Interviewer: What is the target?

Designer: ThiS, a thiamine biosynthesis protein from an unclassified Sulfurospirillum.

Interviewer: The target sequence is MIEITFNAFNFVREKLKKQNIPYLNAKLNIPEDTTPKMLMRKYNLTDTDVEFVFINGKVHPKETLLKNGDRIAFVPPGTPGSYRLILGAKKARED

The starting design, an 82-residue minibinder, is HLGERAQRILNMFKNTLKTIVEIAEYRKLSYKQTVRILKAVERENIKEANKIKDKKDRKELLKIMRQVLKQTLKDLAKSYSQ

Here is the predicted structure of the unmutated complex.
Amino acid sequence: MIEITFNAFNFVREKLKKQNIPYLNAKLNIPEDTTPKMLMRKYNLTDTDVEFVFINGKVHPKETLLKNGDRIAFVPPGTPGSYRLILGAKKARED
Amino acid sequence: HLGERAQRILNMFKNTLKTIVEIAEYRKLSYKQTVRILKAVERENIKEANKIKDKKDRKELLKIMRQVLKQTLKDLAKSYSQ
């Protein structure tokens, strides 16, 4: 088991609230080899609910293996291009 | 009543502004950085609004978007002053 800190934003919060899942700096104990995609599935969230994830303040693929002490956040879809300044979008575009 | 496309643009704009404010709080961004990002969201949405063929929908959408941003900035200033 590992411990992570979980956050979510906007309408993702509402979906989690309906399931009584905490989303404000929530400490979660999860299996080793857990990915954001696996958490999304557990919480009944799809790619239409979560556009990207932060791990420790940086955008990562949803298949990234989480480590003990990671801070993870789920971000809902927004206007194309609008997250650029807040995410360091230049790095994401170079990919 | 806005047409479907204009309503979709407005809804996405409102949702994006709210998400940005929440992320700014989470990451403890400065007031100035947050305002800059919110205004950038408006610029992207104006590009989409200008693609709407119906002049009435386009003008109404642009008007509502400006009002929404103005209110968002007002609320943001209040939250940072506290």

Where do they meet?

Designer: The binder's first helix crosses the target's strand residues Phe9, Phe54, Ala73 and Val75, with Asn10 and Arg13 alongside. Both its first and second helices meet the target's loop around Thr79 and the helix from Ser82 to Ile86. All structures and binding effects here are computed predictions, not laboratory measurements.

Interviewer: The starting design is our reference until a trial beats it. Up, down or flat: predicted binding after K18R and I23V?

Designer: Flat, so neither swap is kept. The binder's Arg18 rests against target Asn10 as lysine does. Valine, smaller than isoleucine but still branched and nonpolar, reaches the same target patch: Phe9, Phe54, Val75 and Ile86.

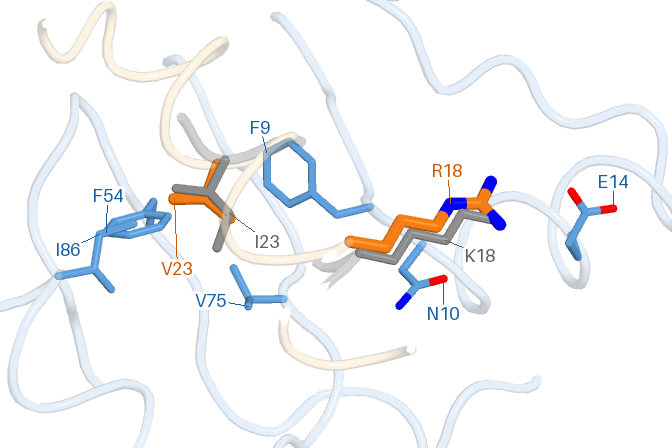
I23V and K18R near target Phe9, Asn10, Phe54, Val75 and Ile86, with old side chains gray, new ones orange and target residues blue. Each close-up shows one of several predicted models, with close polar atoms joined by dashes; a bond that most other predictions lack is treated as absent in the text.

Interviewer: Do M12S, E22K, I23F and E44D together do anything to binding?

Designer: Yes, they are predicted to weaken it greatly, leaving no reliable pose. In the reference, the binder's Glu22 forms a salt bridge with target Arg13, which lysine could repel. Phenylalanine might also crowd the patch under position 23, but the swaps can't be separated here.

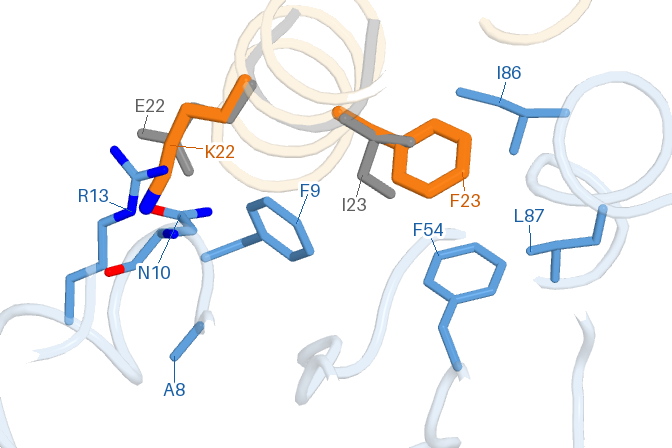
I23F and E22K laid onto the earlier pose, near target Phe9, Arg13, Phe54 and Ile86.

Interviewer: Characterise the effect of Y26M, R27K, V41P and E44D.

Designer: About neutral in the prediction. The binder's Met26 keeps target Asn7 and Phe9 but loses Ala73, while Pro41 and Asp44 largely withdraw from the target. Its Lys27 extends backbone hydrogen bonding from target Ile86 to Leu87 and Ala89, perhaps compensating.

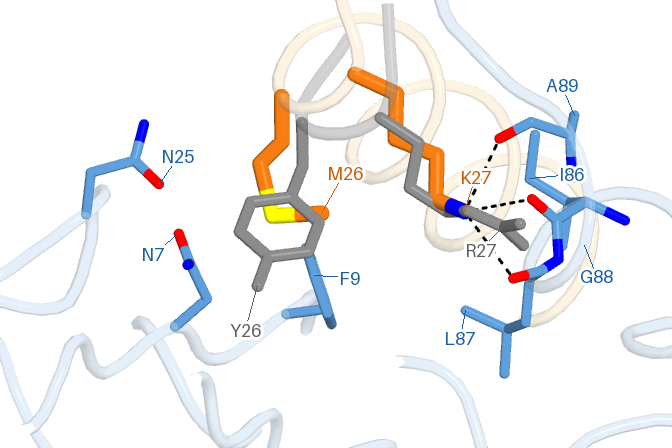
R27K and Y26M near target Asn7, Phe9, Ile86, Leu87 and Ala89.

Interviewer: True or false: M12H, I23R, R27N and L29F would cost the binder some binding.

Designer: True, the predicted loss is large, and the binder can't be placed with confidence. Arginine replacing the binder's Ile23 would put a charge into a hydrophobic patch, a plausible cause, though it isn't tested alone.

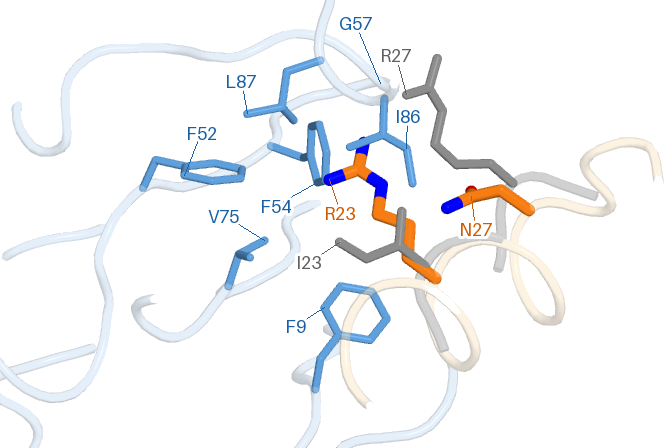
I23R and R27N overlaid on the earlier pose, near target Phe9, Phe54, Val75 and Ile86.

Interviewer: Weaker or stronger: the binder with I23A and E44D?

Designer: Weaker, as modelled. The binder's Ala23 still meets target Phe9 and Ile86 but no longer Phe54 or Val75, suggesting it underfills the space that valine can span. Its Asp44 also loses target Gly81, and its Thr16 loosens from the Thr79 loop.

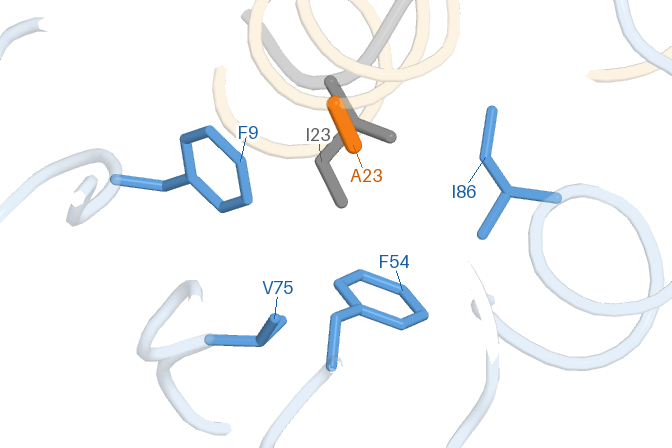
I23A near target Phe9, Phe54, Val75 and Ile86.

Interviewer: Up, down or flat after Y26F and V41K?

Designer: Far down in the prediction, which the contacts don't really explain. The binder's Phe26 keeps tyrosine's partners and adds target Phe54, and Lys41 gains a hydrogen bond to target Thr79. Against that, the binder's Thr16 loses some hold on that loop and Lys18 leaves target Asn10.

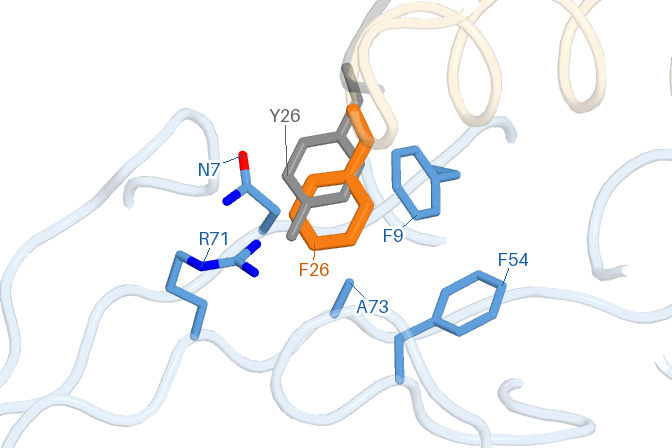
Y26F near target Asn7, Phe9, Phe54 and Ala73.

Interviewer: Do T16S and K18E change anything?

Designer: Yes, they weaken predicted binding. Without threonine's methyl group, the binder's Ser16 keeps the hydrogen bond to target Thr79's backbone but loses the one to its side chain, along with Gly78. The binder's Glu18 trades packing for a hydrogen bond with target Asn10. Either swap could contribute.

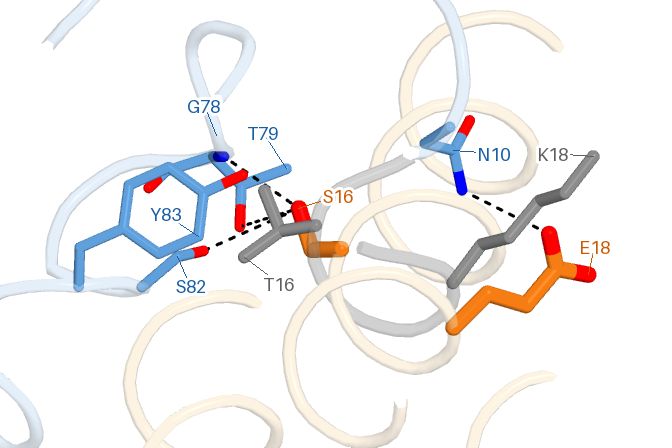
T16S and K18E near target Asn10, Gly78 and Thr79.

Interviewer: How would you characterise Y26Q with I37L?

Designer: Roughly neutral, as computed. The binder's Gln26 gives up target Ala73 but still lies against Asn7 and Phe9, and its amide hydrogen-bonds to Asn25. The binder's Leu37 holds target Ile86 while losing Leu85. Position 26 evidently tolerates a side chain without a ring.

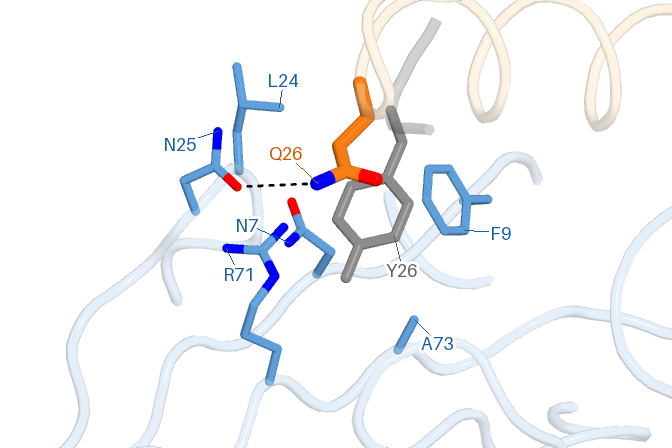
Y26Q near target Asn7, Phe9, Asn25 and Ala73.

Interviewer: True or false: E22K alone would cost binding.

Designer: True, a large predicted loss, with no dependable pose. The binder's Glu22 lies against target Phe9, hydrogen-bonds to Asn10's backbone and pairs with Arg13. Lysine probably sets positive charge against positive charge. This swap alone could account for the earlier loss in the trial containing it.

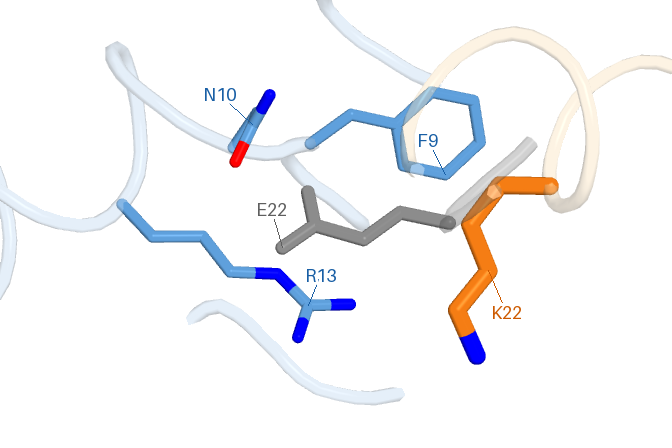
E22K near target Phe9, Asn10 and Arg13.

Interviewer: Weaker or stronger with L29M and N45H?

Designer: Predicted weaker. The binder's Met29 still touches target Ile86, and His45 keeps asparagine's hydrogen bond and packing with target Thr79. The losses lie elsewhere, at target Gly78, Val75 and Ser82, so the new side chains may subtly disturb how the helices sit.

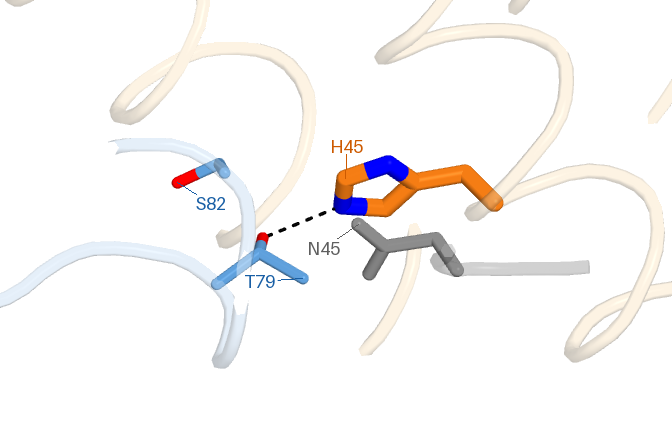
N45H near target Thr79 and Ser82.

Interviewer: T19K and E22Y: up, down or flat?

Designer: Sharply down in the model, and the placement becomes uncertain. The binder's compact Thr19 hydrogen-bonds to target Asn10 and nestles against Pro76 and Tyr83. A long lysine may not fit there, and tyrosine may be too bulky to replace the binder's Glu22.

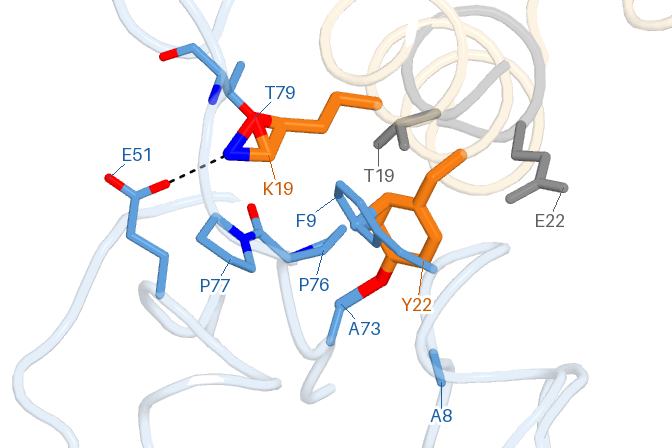
T19K and E22Y near target Phe9, Pro76 and Thr79.

Interviewer: Do N15L, K18R, E22R and V41I affect binding?

Designer: Yes, they weaken it severely in the prediction, and no trustworthy pose emerges. K18R has appeared in a neutral trial. E22R is the likelier suspect, since it again brings positive charge toward target Arg13.

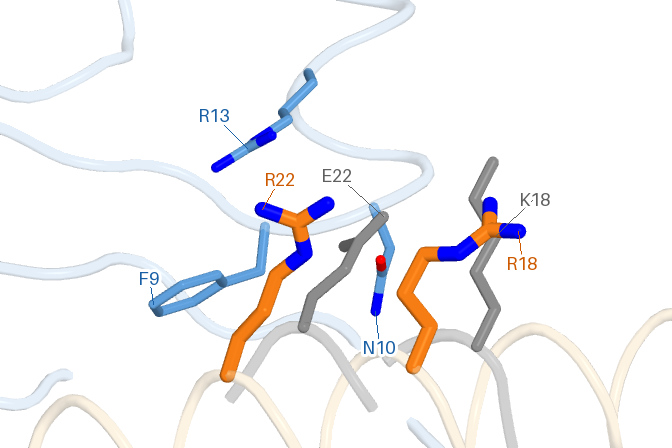
E22R and K18R near target Phe9, Asn10 and Arg13.

Interviewer: Characterise T16H, I20W, I23Q and Y26W together.

Designer: Very unfavourable for predicted binding, with the binder's position unresolved. Larger rings replace the binder's Thr16, Ile20 and Tyr26 all at once, while a polar glutamine faces the target's hydrophobic patch. This says little about any individual swap.

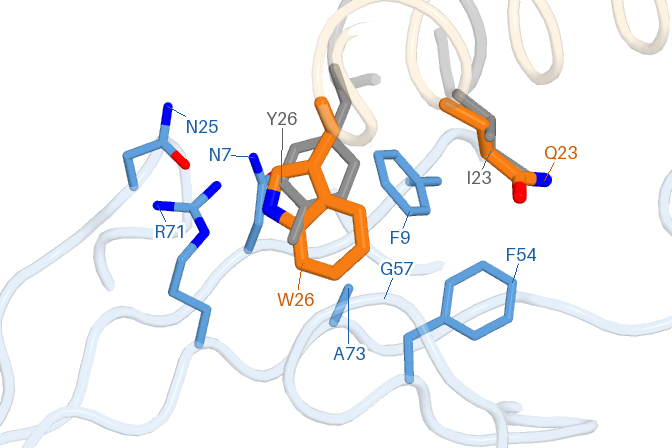
Y26W and I23Q near target Asn7, Phe9, Phe54 and Ala73.

Interviewer: True or false: E22R with R36Q would cost binding.

Designer: True, heavily by prediction, again without a credible pose. The binder's Arg36 only grazes target Leu85 in the reference, so I suspect position 22, where every trial placing a positive charge beside target Arg13 has fared badly.

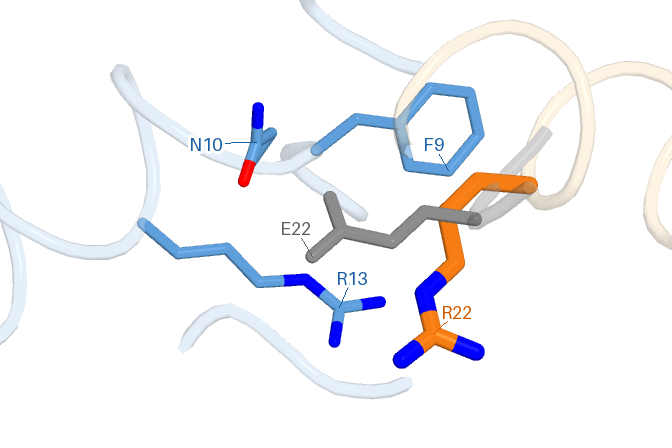
E22R near target Phe9, Asn10 and Arg13.

Interviewer: Weaker or stronger with T16I and Y26M?

Designer: Weaker, the model says. The binder's Ile16 touches target Gly78 and Tyr83 but has no hydroxyl for bonding to Thr79. Its Met26 trades target Ala73 for Leu24, and its Ile23 loses target Phe54 and Val75. Y26M has appeared in a neutral trial, which points tentatively to T16I.

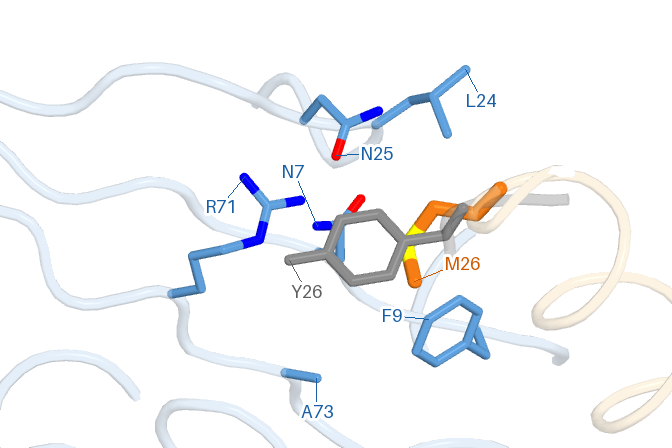
Y26M near target Asn7, Phe9, Leu24 and Ala73.

Interviewer: Up, down or flat after Y26W alone?

Designer: Up in the prediction, and this becomes the reference. The binder's Trp26 keeps target Asn7, Phe9 and Ala73 and adds Phe54. Phenylalanine reaches those same partners in a trial that fares badly, though alongside V41K, so the gain may come from the broader ring's closer fit.

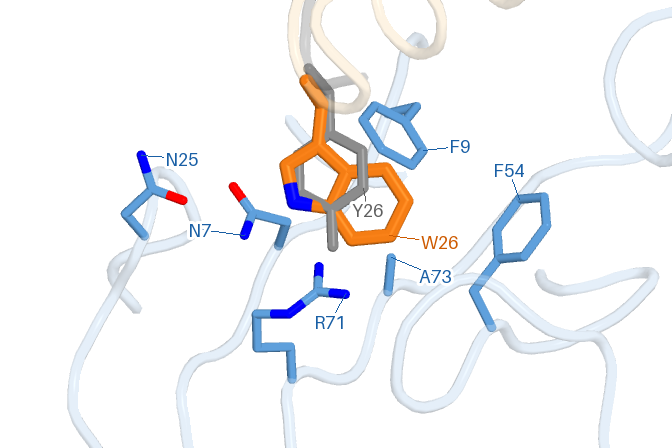
Y26W near target Asn7, Phe9, Phe54 and Ala73.

Interviewer: Do I20V, E22Q, A40Y and N45S do anything on top of that?

Designer: Yes, they strengthen predicted binding, and all join the reference. Where the binder's Ala40 meets only target Leu85, Tyr40 also covers Ser82 and Arg84 and hydrogen-bonds to Gly81's backbone. That may drive the gain, but it isn't isolated. The binder's Val20 keeps target Tyr83 and Ile86, and Ser45 still bonds to target Thr79. Its Gln22 retains glutamate's contacts except the salt bridge to target Arg13, so that bridge appears dispensable.

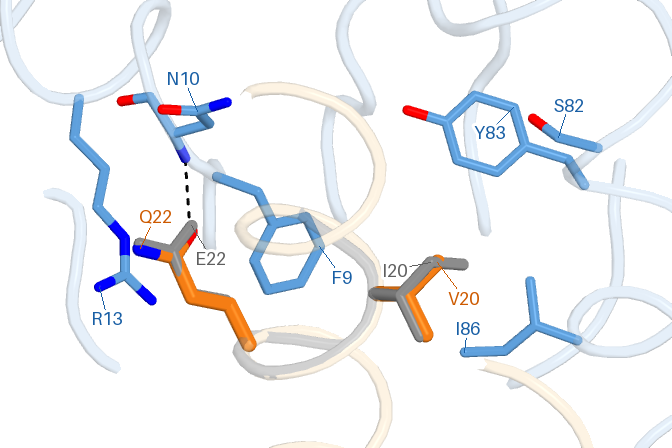
E22Q and I20V near target Phe9, Asn10, Arg13, Tyr83 and Ile86.

Interviewer: Characterise the effect of R27L and L29W.

Designer: Favourable: predicted binding improves, and both are carried forward. The binder's Leu27 exchanges arginine's hydrogen bond to target Ile86's backbone for nonpolar contact with Phe54. Its Trp29 settles against target Ile86, which leucine only brushes in the preceding design. Together they seem to cover more hydrophobic surface, although the binder's Val20 eases away from the target.

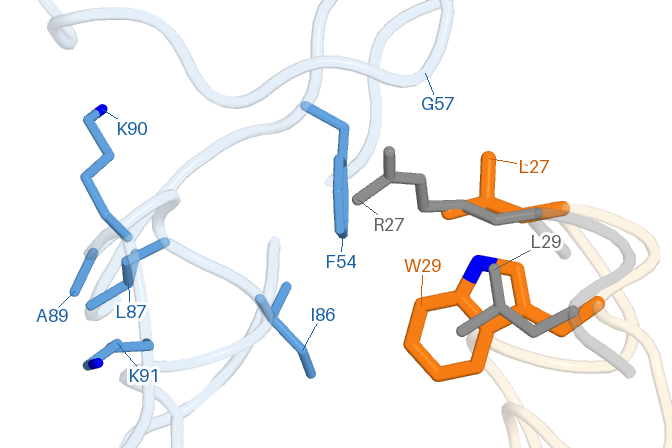
R27L and L29W near target Phe54, Ile86, Ala89 and Lys90.

Interviewer: True or false: V20E, L27V, R43K and E48A would cost binding.

Designer: True, the predicted loss is large and the pose shifts, so the reference stays. The binder's Glu20 gains a salt bridge to target Arg84, but Tyr40 loses target Arg84 and Ser82. Its shorter Val27 leaves target Phe54, Ala48 leaves target Pro80, and position 43 makes no lasting contact either way. The new bridge apparently can't repay the lost packing.

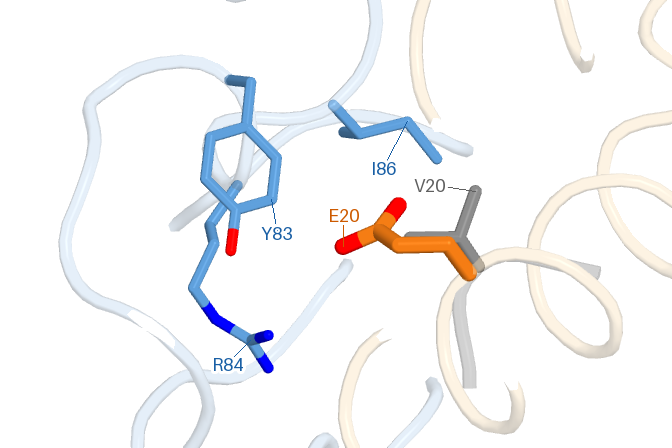
V20E near target Tyr83, Arg84 and Ile86.

Interviewer: Which design comes out best overall?

Designer: The one carrying I20V, E22Q, Y26W, R27L, L29W, A40Y and N45S. Its predicted binding is far better than the starting design's, with a confidently modelled interface. Its sequence is HLGERAQRILNMFKNTLKTVVQIAEWLKWSYKQTVRILKYVERESIKEANKIKDKKDRKELLKIMRQVLKQTLKDLAKSYSQ

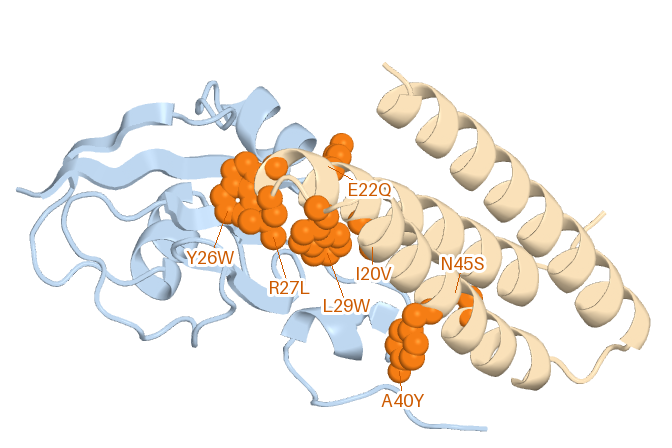
The whole final complex, with the target pale blue, the binder pale orange and side chains that differ from the start as orange spheres.

Interviewer: So what does this target want from a binder?

Designer: The predictions favour a hydrophobic centre over target Phe9, Phe54 and Val75, with isoleucine or valine at binder position 23 and tryptophan at 26, the only swap shown to help alone. Leucine at 27, tryptophan at 29 and tyrosine at 40, each supported only in combination, extend the cover across target Phe54 and the Ser82 to Ile86 helix.

Around that centre, they favour compact hydrogen-bonding side chains: threonine at binder positions 16 and 19, for target Thr79 and Asn10, and serine or asparagine at 45, also for Thr79. Binder position 22 takes glutamate or glutamine.

Above all, they argue against positive charge at binder position 22, beside target Arg13. More tentatively, avoid tiny, bulky or polar replacements at 23, losing the threonine at 16, and trading established packing for a new salt bridge.